The surface this binder covers is a largely helical face of a tail assembly chaperone from an unclassified Caudoviricetes phage, where hydrophobic side chains lie among charged and polar ones.

The target sequence, which may be a single domain, is: MGAAEEIRRAGLKLRRAYRRASGANWSVAVEKTPEDDLVIGVVDENDELVMGDCVGNSENWIQDEDAEFIALMDPAFAKTVVDLLDIAEYSIDRLGESDPLIEKIAGIARKINEEKK

The starting design, a 65-residue minibinder, is: MKEPIIILAQLVIPLFSKLSEQFFRKDPDDLEEFISKKQSVRENGSEEDAEELIRFTKDYLEKNQ

Predicted structure:
């Protein structure tokens, strides 16, 4: 599969993903359990829960650092990655698929296209 | 540590710079705008500047396909 097709495929995959996700901008939020404990979660721009447990189940608590990473990888970021992929795709006709920058971006696209189990 | 959007902009800058020599020969105002946005990202490193650079580049390439 050539660089152009890898880039196009990754863009479609990310578009499908961020269009189905909650909101666009995620942030870390602190929530209070019924037992008055403070738990960390991820919310969207409407303060709707993206990740975390409203019922305070300790088995579902996430680490502070993981919540921060999850909030960083929000739909708005994914949309920007798609913009980069589109820029690369538009550039291939003029630079060629063997251009080092195109190859680097195609490498990113291949990581996005990888199946995970 | 730099924000992920700024890292993406740092990939866009060299990619579009290679193209700019061919596109901007006829459009000096667009070249000046690209240079200004590139400089703003490199000097300030703000997320907003990075997003604007990426959007400018994508819009320009879409218009000039």
């Amino acid at each position: 599969m050539g660089a152009a097709e890898e880039i196009r495929r990754a863009g479609l995959k990310l578009r499908r993903a961020y269009r189905r996700a909650s909101g666009a901008n995620w942030s870390v939020a602190v929530e209070k359990t019924p037992e008055d404990d403070l738990v960390i979660g991820v919310v969207d721009e409407n303060d709707e829960l993206v990740m975390g447990d409203c019922v305070g189940n300790s088995e579902n608590w996430i680490q502070d650092e993981d919540a921060e990473f999850i909030a960083l990888m929000d739909p708005a970021f994914a949309k920007t990655v798609v913009d980069l992929l589109d820029i690369a795709e538009y550039s291939i006709d003029r630079l060629g698929e063997s251009d080092p920058l195109i190859e680097k971006i195609a490498g990113i696209a291949r990581k996005i296209n990888e199946e995970k189990k | 540590m730099k924000e992920p959007i700024i890292i993406l902009a740092q990939l866009v800058i060299p990619l579009f710079s290679k193209l700019s020599e061919q596109f901007f020969r006829k459009d000096p105002d667009d070249l000046e705008e690209f240079i200004s946005k590139k400089q703003s990202v490199r000097e300030n490193g703000s997320e907003e500047d990075a997003e604007e650079l990426i959007r400018f580049t994508k819009d320009y390439l879409e218009k000039n396909q």

All structures here are predicted, and each effect comes from comparing modelled interfaces rather than from measurement. The binder's first helix runs along the target from Leu72 and Phe77 to Leu95 and Leu101, while its third lies over Asp83, Ile87 and Tyr90. Each round edits the baseline, the best design so far. Edited residues belong to the binder, and the residues they touch to the target.

The first round combines Ile54Ser, Glu62Asp and Gln65Leu. Ile54 grazes Thr80, Asp83 and Ile87, while Glu62 and Gln65 rest on Tyr90, the glutamate also hydrogen-bonding to it. The variant's affinity is estimated to be lower than the baseline's. No reliable binding pose emerges, and no single edit can be blamed.

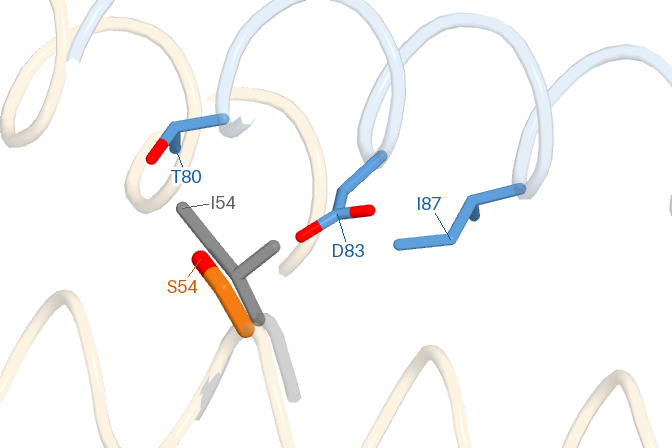
Ile54Ser beside the target's Thr80, Asp83 and Ile87, with the variant laid onto the earlier pose; in close-ups the old side chain is gray, the new one orange and target residues blue. In every panel, a dashed line is a polar contact in that particular model; the discussion ignores those that don't recur across predictions.

Lys18Ile follows, replacing a lysine that lies against Leu101 and forms a salt bridge with Asp99. Predicted affinity is reduced. The complex becomes uncertain, plausibly because isoleucine has no charge to offer the aspartate.

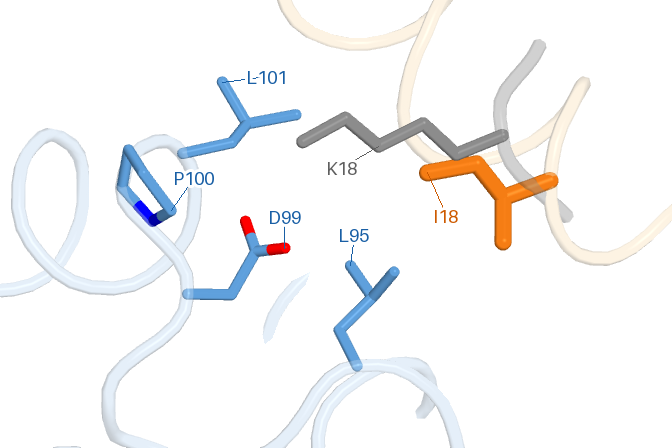
Lys18Ile with the target's Leu95, Asp99, Pro100 and Leu101.

Gln22 only brushes Arg94. If you make Gln22Trp, modelled binding goes down. The binder cannot be placed with confidence, and so faint an original contact does little to explain why.

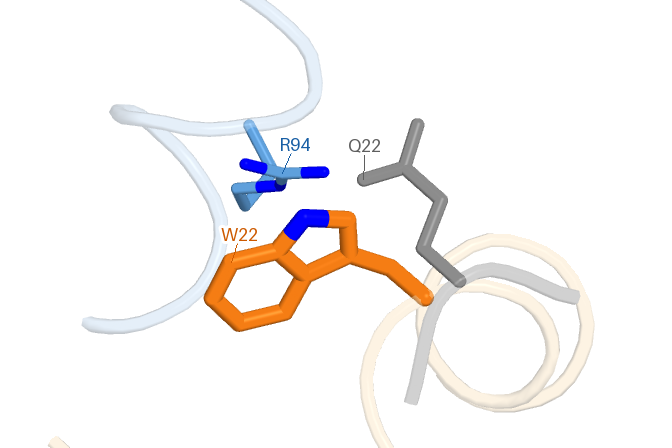
Gln22Trp beside the target's Arg94.

Leu8Phe and Leu61Gln come together. Leu8 sits against Phe77, Thr80 and Val81, and Leu61 against Ile87 and Tyr90. With both installed, the design is expected to be an inferior binder. Its pose is unresolved; the ring may crowd the first site, or the amide may suit the hydrophobic second site poorly.

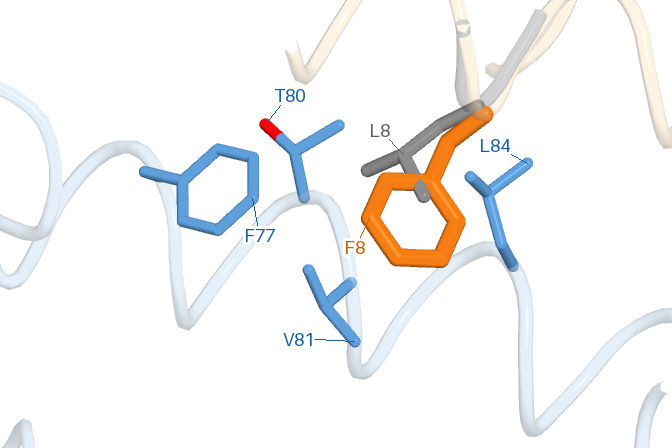
Leu8Phe among the target's Phe77, Thr80, Val81 and Leu84.

Ile5Tyr alters a residue in light contact with Phe77 and Thr80. What it produces is tighter predicted binding, and the variant becomes the baseline. Tyrosine settles against both residues and hydrogen-bonds to the backbone of Phe77, while the binder's Leu11 gains contact with the target's Lys104. The ring probably fills space that isoleucine leaves open, with its polar tip fixing it in place.

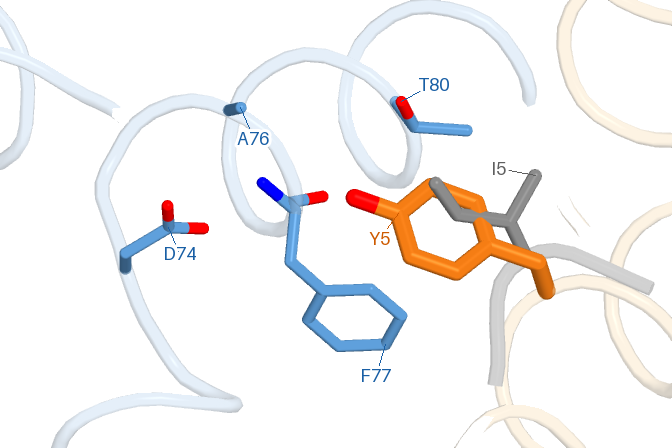
Ile5Tyr with the target's Asp74, Ala76, Phe77 and Thr80.

Leu8Ile and Leu61Asn revisit the leucine on Phe77, Thr80 and Val81 and the one on Ile87 and Tyr90. Computed binding is severely impaired, and no dependable pose remains. Both paired rounds change the shape of position 8 and make position 61 polar, so the two effects cannot be separated.

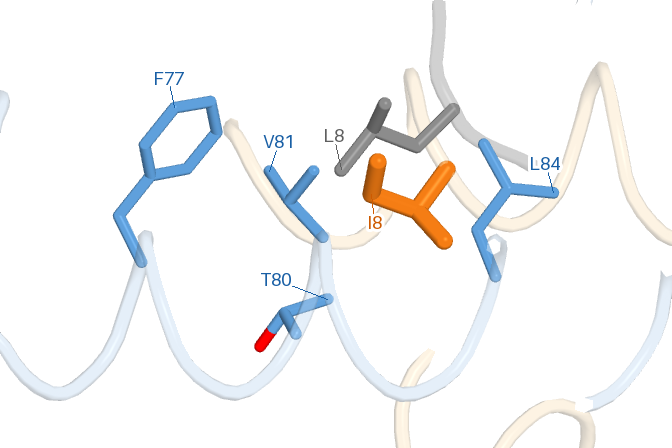
Leu8Ile among the target's Phe77, Thr80, Val81 and Leu84.

The next round joins Leu15Tyr, Leu19Asp and Phe23Trp. Leu15 touches Ile87, Ala88, Ser91 and Leu101; Leu19 touches Ser91, Arg94 and Leu95; Phe23 leans on Arg94. Affinity is estimated to be far below the baseline's. The model finds no convincing placement. Added bulk or a carboxylate beside Leu95 could each be responsible.

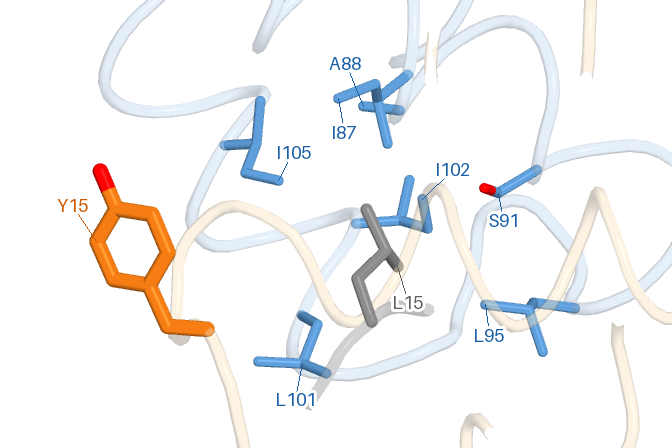
Leu15Tyr, laid onto the earlier pose, among target residues including Ile87, Ala88, Ser91 and Leu101.

Ser17Asp and Phe24Ile change a first-helix residue and a loop residue, neither in steady contact with the target. Predicted affinity is improved, and both edits are carried forward. Asp17 stays clear, Ile24 just reaches Tyr90, and the binder's Leu15 loses the target's Ser91. These small shifts do not explain the gain.

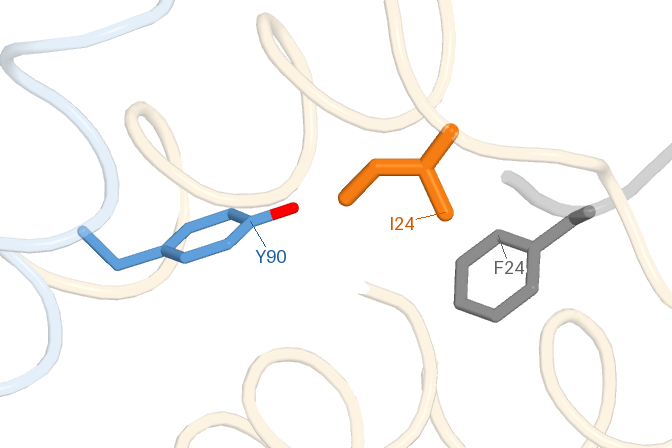
Phe24Ile near the target's Tyr90, with the old binder laid onto the new pose.

Pro14 lies within the first helix, against Leu101. If you make Pro14Glu, modelled binding goes up, giving a new baseline. Glutamate only skims Leu101. Elsewhere the binder's Met1 and Val12 gain the target's Leu72 and Leu84 respectively, while its Ile54 leaves Thr80. Proline lacks the backbone NH that helical hydrogen bonding uses, so its removal probably lets the helix lie better along the target.

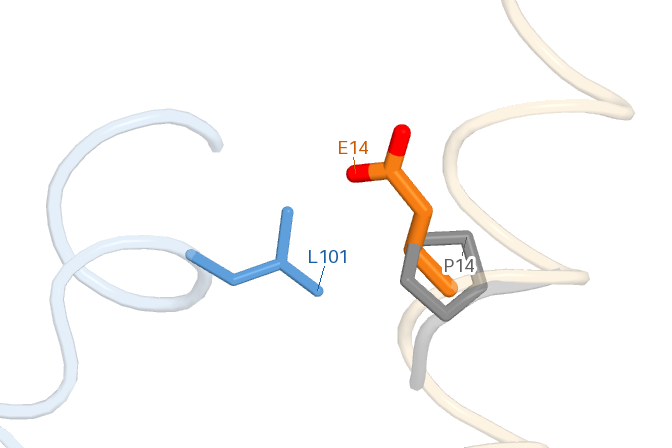
Pro14Glu beside the target's Leu101.

Met1Gln and Gln65Glu edit the termini, which rest on Leu72 and Tyr90 respectively. The result is expected to be a roughly equivalent binder, and the baseline stands. Gln1 makes no lasting contact, Glu65 grazes Arg94, and the binder's Tyr5 picks up the target's Leu72. The terminal contacts seem dispensable, or their loss is offset.

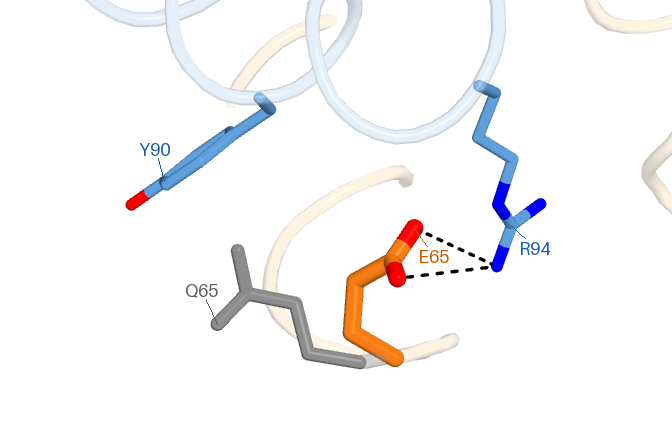
Gln65Glu with the target's Tyr90 and Arg94.

Lys18Ile returns on the current baseline, where the lysine touches Leu95 and pairs with Asp99. It produces much weaker predicted binding. Isoleucine keeps Leu95 but loses the salt bridge, and the binder's Met1, Val12 and Leu15 lose the target's Leu72, Leu84 and Ile87 respectively. The charge pair appears to help seat the whole helix.

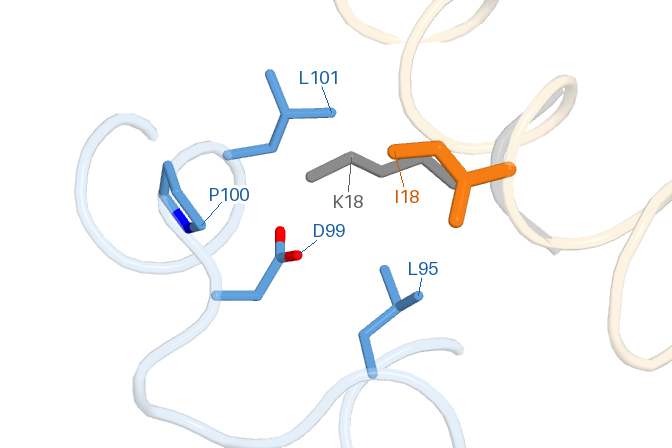
Lys18Ile with the target's Leu95, Asp99, Pro100 and Leu101.

Ile35Leu falls in the second helix, at a position with no regular target contact. Computed binding is essentially preserved, and the edit is not kept. Leucine also stays off the interface, as suits a conservative swap there. The binder's Lys18 and Ile54 regain the target's Leu101 and Thr80 respectively, while its Met1 leaves Leu72.

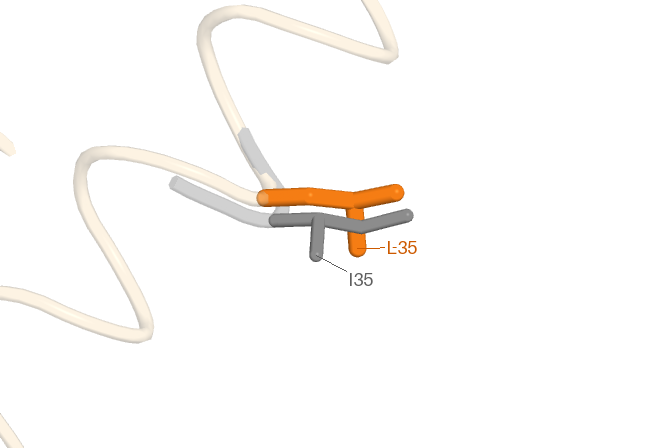
Ile35Leu, with no target residue near enough to draw.

Lys18Ile is then paired with Asp27Lys, changing the lysine that meets Leu95 and Asp99 and a loop residue with no settled contact. Affinity is estimated to be much lower than the baseline's. The pose is no longer trustworthy. Losing the salt bridge could account for this alone, and a lysine added in the loop evidently does not compensate.

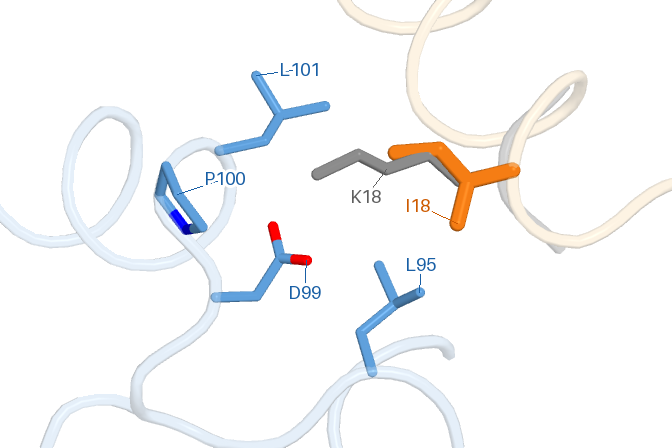
Lys18Ile shown against the target's Leu95, Asp99, Pro100 and Leu101.

Glu14Met, Leu19His and Glu62Asp arrive together. Glu14 skims Leu101, Leu19 covers Ser91, Arg94 and Leu95, and Glu62 lies on and hydrogen-bonds to Tyr90. Predicted affinity is reduced. Met14 presses against Leu101 and Asp62 keeps its hold on Tyr90, but His19 retains only Arg94. The binder's Lys58 also loses its salt bridge to the target's Asp83, while moving away from the like-charged Arg15. Either loss might matter, though no edit is isolated.

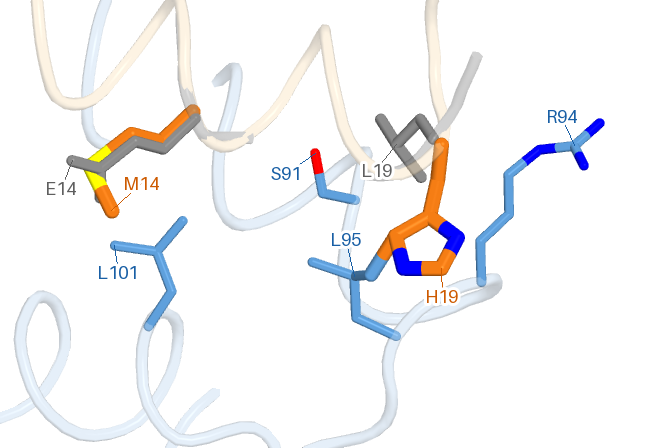
Leu19His and Glu14Met with the target's Ser91, Arg94, Leu95 and Leu101.

Leu19Tyr changes that same leucine on Ser91, Arg94 and Leu95 by itself. If you make this edit, modelled binding goes down. Tyrosine keeps Ser91 and Arg94 but, like histidine, misses Leu95, which suggests that leucine's compact aliphatic shape fits here better than a flat ring.

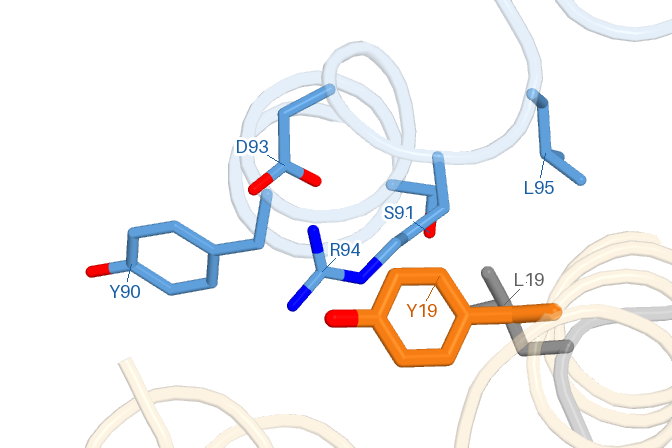
Leu19Tyr among the target's Tyr90, Ser91, Asp93, Arg94 and Leu95.

Lys2Pro, Phe34Tyr and Thr57Val are made together. Of the old residues, only Thr57 steadily touches the target, at Ile87. With these installed, the design is expected to be a superior binder, and it becomes the baseline. Val57 stays on Ile87, and the other two remain out of contact. Trading a hydroxyl for a methyl should suit that hydrophobic neighbor, and proline is often comfortable at a helix's start, but the credit cannot be divided.

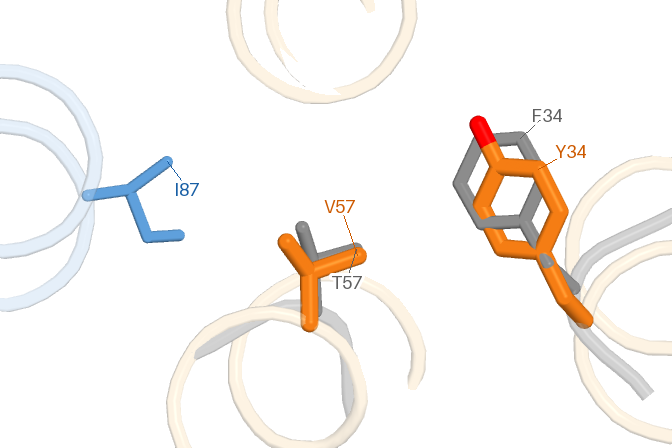
Thr57Val and Phe34Tyr, with the target's Ile87.

Leu15Ala shortens a side chain nestled among Ile87, Ala88, Leu101 and Ile105. What it produces is far weaker predicted binding. Alanine manages only a glancing contact with Leu101, probably leaving this hydrophobic pocket unfilled.

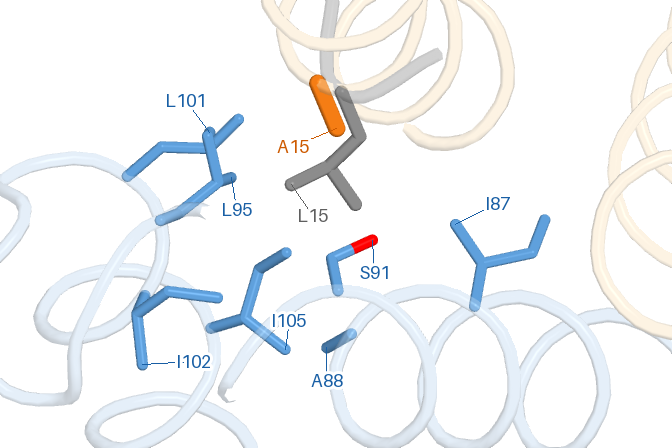
Leu15Ala among target residues including Ile87, Ala88, Leu101 and Ile105.

The best design overall carries Lys2Pro, Ile5Tyr, Pro14Glu, Ser17Asp, Phe24Ile, Phe34Tyr and Thr57Val. It has a confidently modelled interface and is predicted to bind far better than the start.

Its sequence is: MPEPYIILAQLVIELFDKLSEQFIRKDPDDLEEYISKKQSVRENGSEEDAEELIRFVKDYLEKNQ

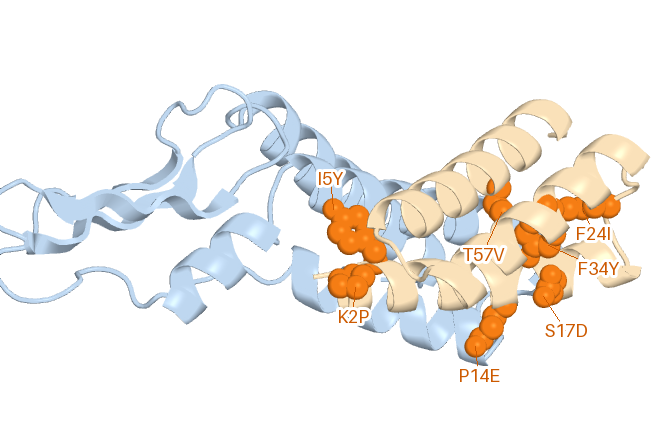
The final complex, with the target pale blue, the binder pale orange and side chains that differ from the start as orange spheres.

For this target, the predictions favor a first helix uninterrupted by proline at position 14, with close-fitting hydrophobic side chains and a polar anchor toward each end. Tyrosine at binder position 5 covers the target's Phe77 and Thr80 and bonds to its backbone. Leucine at 15 fills the pocket between the target's Ile87 and Leu101, lysine at 18 pairs with its Asp99, and leucine at 19 reaches its Leu95.

Less directly, they favor keeping the binder's leucines at 8 and 61, valine at 57 against the target's Ile87, and lysine at 58 facing its Asp83 and Asp86. The binder's termini and position 35 appear more forgiving. The changes to avoid are shrinking position 15, removing the charge at 18, and placing a ring at 19 or tryptophan at 22; polar residues at 61 are also suspect, though they appear only alongside edits at 8.